Side-chain changes in a nanobody modelled against L-rhamnose mutarotase

The nanobody covers a mixed surface of strands, helices and loops on L-rhamnose mutarotase from Victivallis, where nonpolar side chains lie among acidic and basic ones. Every structure and binding outcome described here is a computational prediction, not a measurement.

Target sequence, possibly a single domain of the protein: MRNAFLLKLRPGCAEEYRRRHAAIWPDMLRALRNAGVADYTIWLDSRSGTLFAQRIVAAPERLDALRRDPVFQRWQESMAELLEPDPDGCGPSTVPLEELFHLD

Starting nanobody sequence: EVQLVESGGGLVQPGGSLRLSCAASGVTLRNYYAGWFRQAPGKGREFVATHDSSSSSGRTNYADSVKGRFTISRDNAGNSVYLQMNSLRAEDTAVYYCLFVNLASLWPGSSGSYWGQGTQVTVSS

Predicted structure:
Amino acid sequence: MRNAFLLKLRPGCAEEYRRRHAAIWPDMLRALRNAGVADYTIWLDSRSGTLFAQRIVAAPERLDALRRDPVFQRWQESMAELLEPDPDGCGPSTVPLEELFHLD
Amino acid sequence: EVQLVESGGGLVQPGGSLRLSCAASGVTLRNYYAGWFRQAPGKGREFVATHDSSSSSGRTNYADSVKGRFTISRDNAGNSVYLQMNSLRAEDTAVYYCLFVNLASLWPGSSGSYWGQGTQVTVSS
């Protein structure tokens, strides 16, 4: 199933965000693949600092294991300093998106 | 505290019908993917059906073994999910579990996915 959400970069963090994803850890890629995550794309609106993330999640029941994976947790924690925090919780602000249209 | 409660299981004859319900409390599940899984004795949990409420069309997916016989649906508030099971067969005998998954927030300390306690479905003469 397709899944999409928004994130927001902190001001001035776009280049570092790009650089860290260009050097994404091989163990992080394996963790994503093992959890059934595919076709993962992150787009940036450079004017607003908004990140648009879209991915295929083949096995939603395996995402709980990914959430607890130490590699995934370390990656998420390492990236948190670049992202606007969730004002009402822990971690980065995320905005789930509704899919309005899709053509195969 | 999030709780999922399945209901609607029971004993039914081959060719019969059952409707399973899964009610969530302690969280608003509007942006969760919902699904049903089942586990027969001595086997692992297997996928049955999913409802993608993050799509305005409400996309559904089914295991091949249940296509055309089972229908997943969700209430307007998104806090309950249903599985209508028609033309039941002996091989449908299993414990049925509902699953709700928040795919956008996998942050440590946030809620991720929730499983129900299960409801028994037995298809027998």

Numbering is sequential along each chain and follows no antibody scheme. All changes are in the nanobody. Each mutant is built from and compared with the parent, the best design up to that point.

Y33Q/P108Y is predicted to destabilize the complex. In the parent, CDR1 residue Y33 rests on target M1 and N3 and hydrogen-bonds to the backbone of target R2, while P108 in CDR3 lies against target Q73. The mutant has no reliable pose, so its contacts are unknown. Either the lost aromatic surface at 33 or the added bulk at 108 could be responsible.

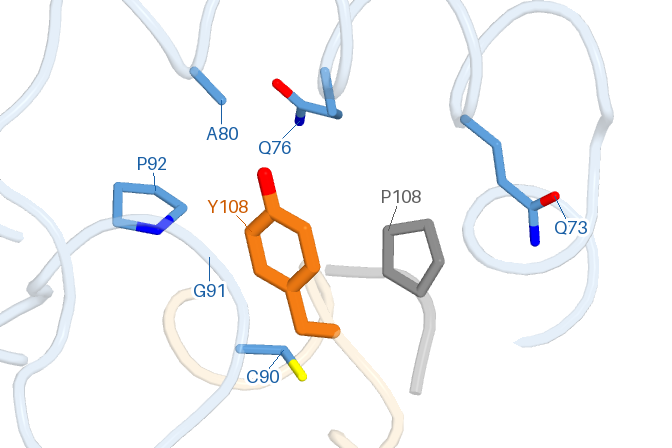
P108Y near target Q73, Q76 and P92, with the old side chain in gray, the new one in orange and target residues in blue. In every panel, a dashed line is a polar contact in that particular model; the text follows the consensus of the predictions, so the two can differ.

With G109A, predicted affinity is essentially unchanged. This CDR3 glycine has no consistent contact with the target, and alanine only grazes target R67. The added methyl group seems to be tolerated without contributing, and the parent stays.

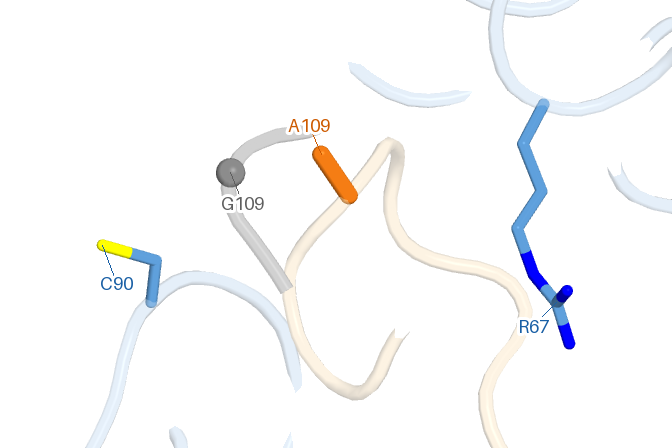
G109A with target R67 and C90.

Computed binding goes down for Y33S/L99M. Serine removes the ring that covers target M1 and N3, and methionine puts a more flexible chain where CDR3 residue L99 meets target E61. The complex cannot be modelled with confidence. Like the first mutant, this one makes position 33 polar, but neither tests that change alone.

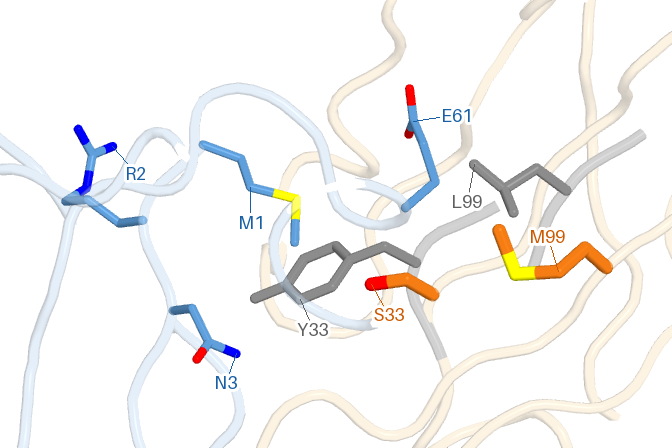
Y33S/L99M with target M1, R2, N3 and E61.

The CDR2 pair D52Y/S54A is predicted to diminish binding. D52 sits at the fringe of target M1 and R2, and S54 makes a backbone-to-backbone hydrogen bond with target E99. Alanine could in principle keep that bond, but no dependable pose emerges. Tyrosine may crowd the target's N-terminus, or the pair may alter the shape of the loop.

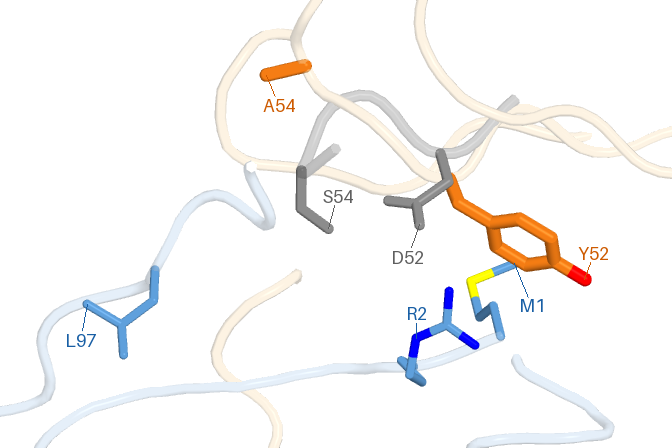
D52Y/S54A laid onto the parent's pose, with target M1, R2 and L97.

S56T leaves computed binding about where it was. In CDR2, S56 lies against target E98 and hydrogen-bonds to the backbone of target E99 and L100. Threonine keeps the backbone-to-backbone bond with E99 and gives up the rest for packing on L100. The exchange appears to be even and is not carried forward.

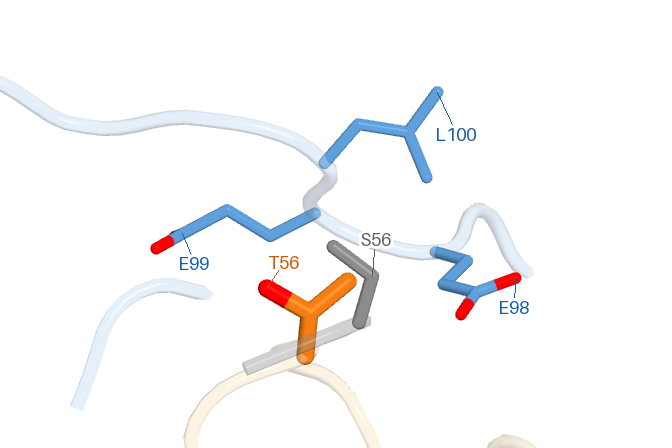
S56T with target E98, E99 and L100.

Y33F/S105Q has little effect on predicted affinity. Without the hydroxyl, residue 33 loses its hydrogen bond to target R2 and its contact with N3, and the ring lies on target M1 and P60. In CDR3, residue 105 trades a glancing contact with target T94 for one with R67. The tyrosine's hydrogen bond therefore looks dispensable, although the parent is retained.

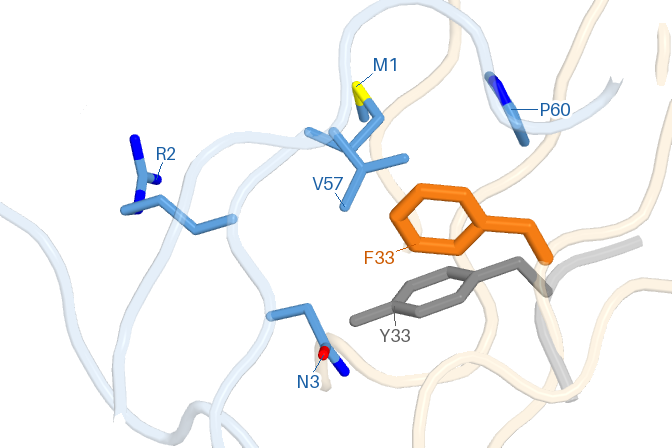
Y33F with target M1, R2, N3, V57 and P60.

Predicted affinity decreases with S56K/R59E. In the parent, CDR2 residue R59 forms a salt bridge with target E99, despite lying near the like-charged target R2. Glutamate cannot make that bridge and might repel E99, while lysine replaces the small serine that fits against the same stretch of the target. With no trustworthy pose, the two effects cannot be separated.

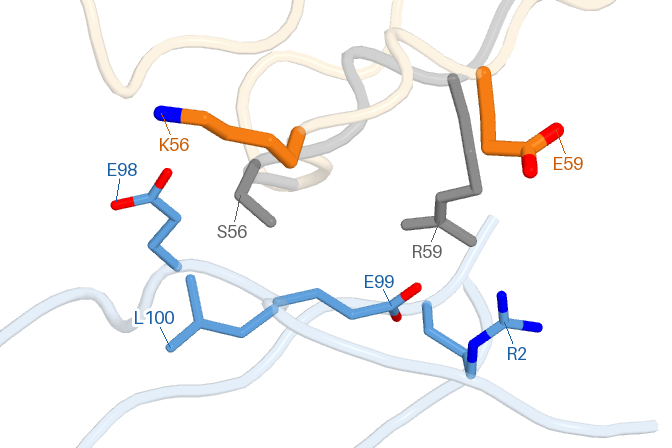
S56K/R59E with target R2, E98, E99 and L100.

Y33L is predicted to stabilize the complex, and it becomes the parent. Leucine gives up the tyrosine's contacts with target R2 and N3 and settles on target M1 and P60. Elsewhere, nanobody R59 gains a hydrogen bond to the target R2 backbone, V101 packs on target L63, and the S113 backbone bonds to target D64, while S56 loses a bond to the target E99 backbone. Phenylalanine reaches the same nonpolar pair, so leucine's advantage may lie in a smaller shape that lets neighboring residues seat more closely.

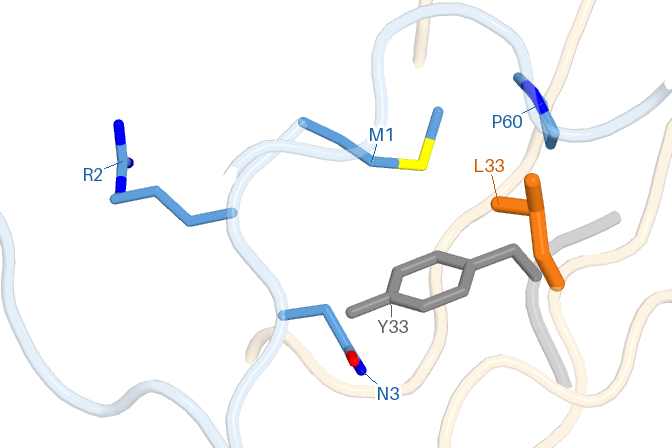
Y33L with target M1, R2, N3 and P60.

For S54F/S113R, computed binding goes down sharply. Both serines are hydrogen-bonding residues in the parent: S54 pairs with the target E99 backbone, and S113 in CDR3 engages target D64 through its side chain and backbone. Arginine might seem a good partner for D64, but the mutant cannot be placed reliably. One or both sites may lack room for a large residue.

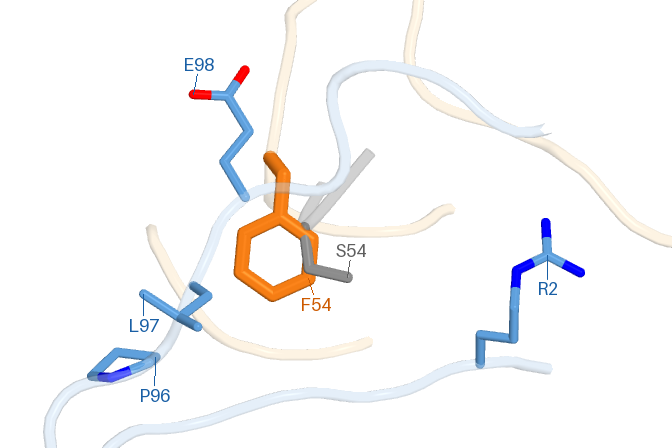
S54F laid onto the parent's pose, with target R2, P96, L97 and E98.

T50S/G112L is predicted to destabilize the complex severely. T50 in CDR2 only brushes target M1, and G112 in CDR3 is marginally in contact with target D64 and R67. Such light contacts do not explain the result, and the mutant's pose is uncertain. The glycine may permit a loop conformation that leucine disfavors, or the threonine may support the nanobody's own structure.

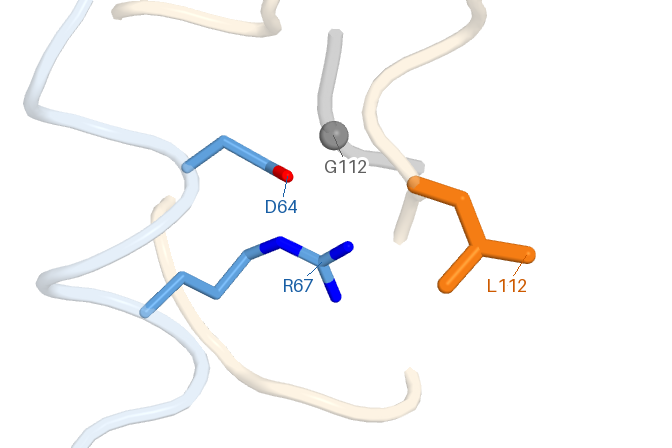
G112L with target D64 and R67.

S56K/P108A is predicted to diminish binding. Lysine loses the backbone pairing with target E99, instead making a backbone hydrogen bond to target E98 and resting on L100. It forms no salt bridge with either glutamate. Alanine at 108 still meets target Q73. Nanobody A104 gains contact with target F5, and the S113 backbone loses its bond to target D64. Disturbed pairing along CDR2 is a plausible cause, though the lysine is not tested alone.

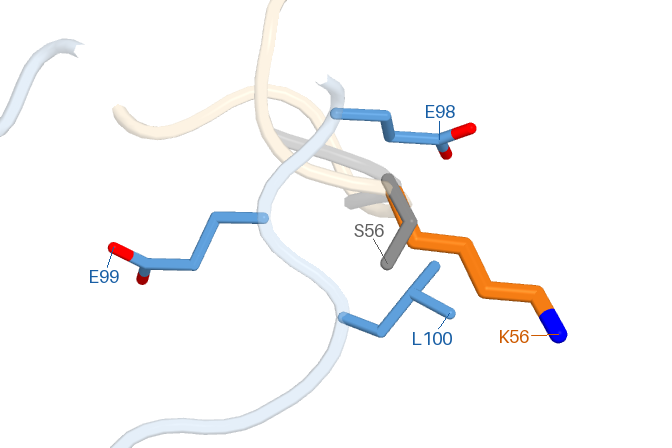
S56K with target E98, E99 and L100.

Predicted affinity increases with the CDR3 pair V101L/L106D, and both changes are carried forward. Residue 101 keeps target P60 and shifts from L63 to D64. L106 lies on target L63 and F72, whereas aspartate keeps F72 and forms salt bridges with target R55 and R67. A site that looks hydrophobic thus has arginines within reach, and pairing with them probably helps, although V101L may share the credit. New hydrogen bonds link the nanobody A104 and G112 backbones to target T94 and R67, respectively, and framework W115 to target D64. Nanobody S56 no longer packs on target E98, and the S113 backbone lets go of D64.

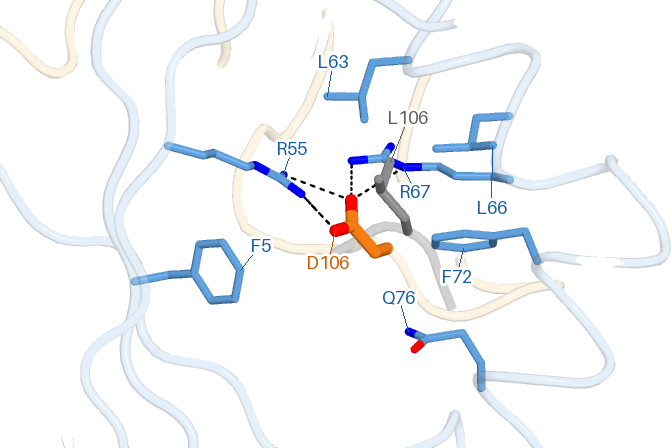
L106D with target R55, L63, R67 and F72 among the surrounding residues.

S105N/P108L is predicted to boost binding greatly, and it becomes the parent. Asparagine keeps the backbone hydrogen bond that S105 now makes to target R67 and adds packing on target T94. Leucine at 108 loses the proline's contact with target Q73 and finds no lasting replacement. Around them, nanobody L103 gains contact with target V57, D106 hydrogen-bonds to target Q76, and W107 reaches target L7, while the A104 and G112 backbone bonds disappear. The pattern suggests a better-seated CDR3, whether through the asparagine, the removal of proline's backbone constraint, or both.

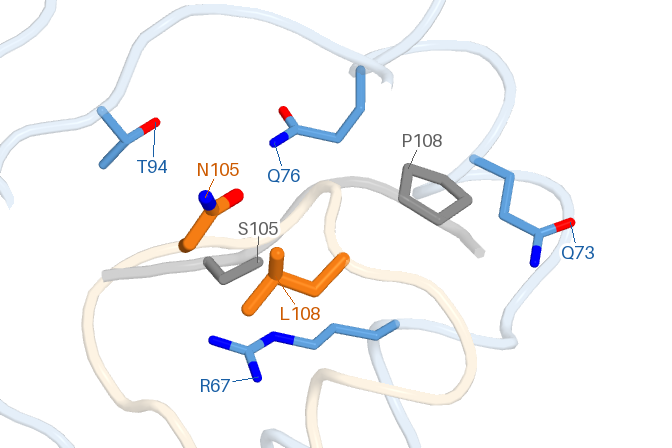
S105N/P108L with target R67, Q73, Q76 and T94.

With T50S/G112P, predicted affinity decreases steeply. Serine still grazes target M1 but no longer P60, and proline loses the glycine's faint contact with target R67. The recently gained contacts of nanobody L103, D106 and W107 with target V57, Q76 and L7 all vanish. In their place, A104 bonds to target T94, D106 packs on target R67 and W107 on target A80. A CDR3 distorted by the loss of glycine would fit this result and the earlier one with G112L, but T50S is present in both mutants and could also be the cause.

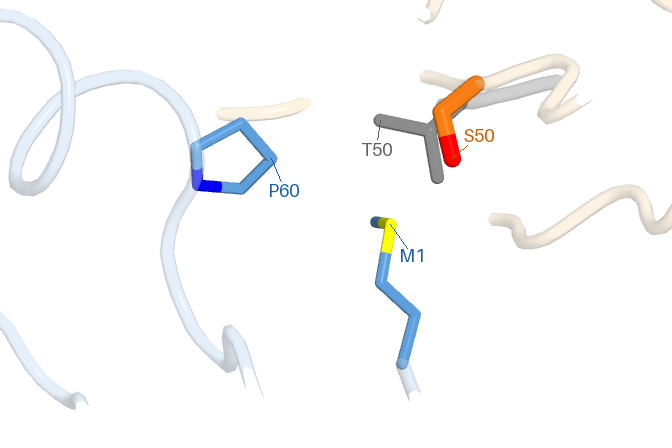
T50S with target M1 and P60.

W107L makes computed binding go down by a wide margin, and this change is made alone. The CDR3 tryptophan spans target L7, Q76, L83 and P92, a broad and mostly nonpolar surface. With leucine, no convincing pose remains. Hydrophobicity alone appears insufficient, and the site probably needs the area of the large, flat indole ring.

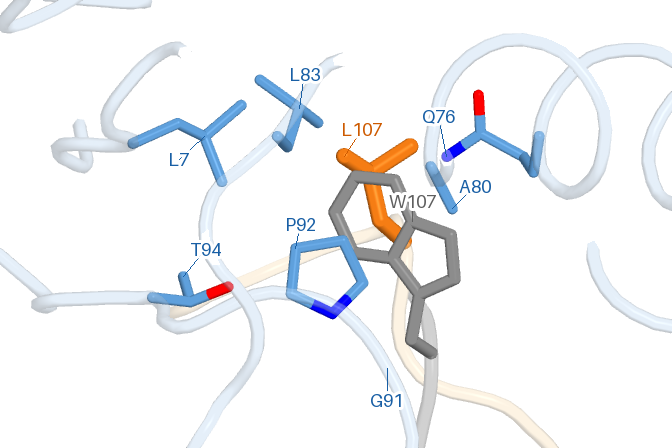
W107L laid onto the parent's pose, with target L7, Q76, L83 and P92 among the nearby residues.

R59E/L103Y is predicted to destabilize the complex strongly. Glutamate at 59 loses the salt bridge with target E99 and makes no stable contact, even with target R2 nearby. In CDR3, tyrosine at 103 keeps the backbone hydrogen bond to target R55 and the packing on N3, and adds a backbone bond to N3, but loses the leucine's packing on target M1 and V57. Both losses could matter. Each mutant containing R59E fares worse than its parent, though always alongside another change.

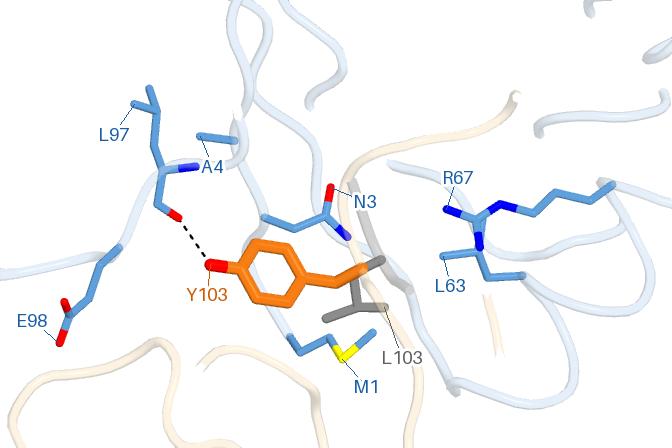
L103Y with target M1, N3, A4 and L63 among the nearby residues.

The best design overall carries Y33L/V101L/S105N/L106D/P108L. Its predicted binding is far stronger than that of the starting nanobody, and its interface is modelled with confidence.

Final nanobody sequence: EVQLVESGGGLVQPGGSLRLSCAASGVTLRNYLAGWFRQAPGKGREFVATHDSSSSSGRTNYADSVKGRFTISRDNAGNSVYLQMNSLRAEDTAVYYCLFLNLANDWLGSSGSYWGQGTQVTVSS

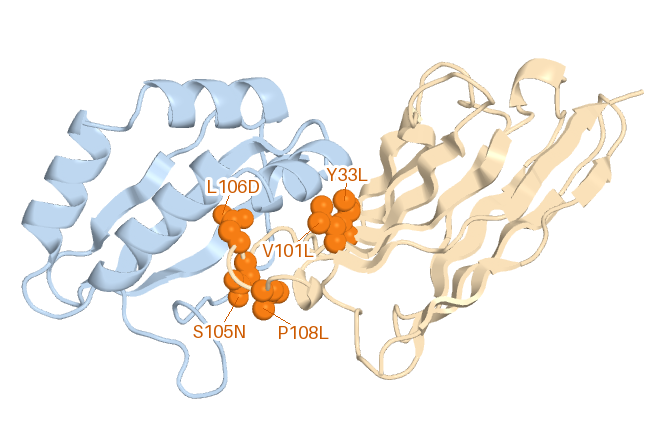
The whole final complex, with the target in pale blue, the nanobody in pale orange and side chains that differ from the start as orange spheres.

For this target, the predictions favor an interface carried mainly by CDR3. They favor tryptophan at nanobody position 107 over target L7, Q76, L83 and P92, and aspartate at 106 between target R55 and R67. Compact nonpolar residues suit the neighboring surface: leucine at 33 on target M1 and P60, at 101 on P60 and D64, and at 103 on M1, N3 and V57, with alanine at 104 on F5 and P96. Asparagine at 105, against target T94, is favored together with leucine in place of proline at 108. Around this core, the preferred design keeps nanobody R59 paired with target E99, a small S54 along the E99 backbone, S113 and W115 bonded to target D64, and F37 and W115 against target E61.

The clearest thing to avoid is shrinking the nanobody's W107. On the weaker evidence of paired changes, the predictions also disfavor polar replacements at 33, lysine at 56, glutamate at 59, tyrosine at 103, bulky residues at 52, 54 or 113, and replacing T50 and G112 together.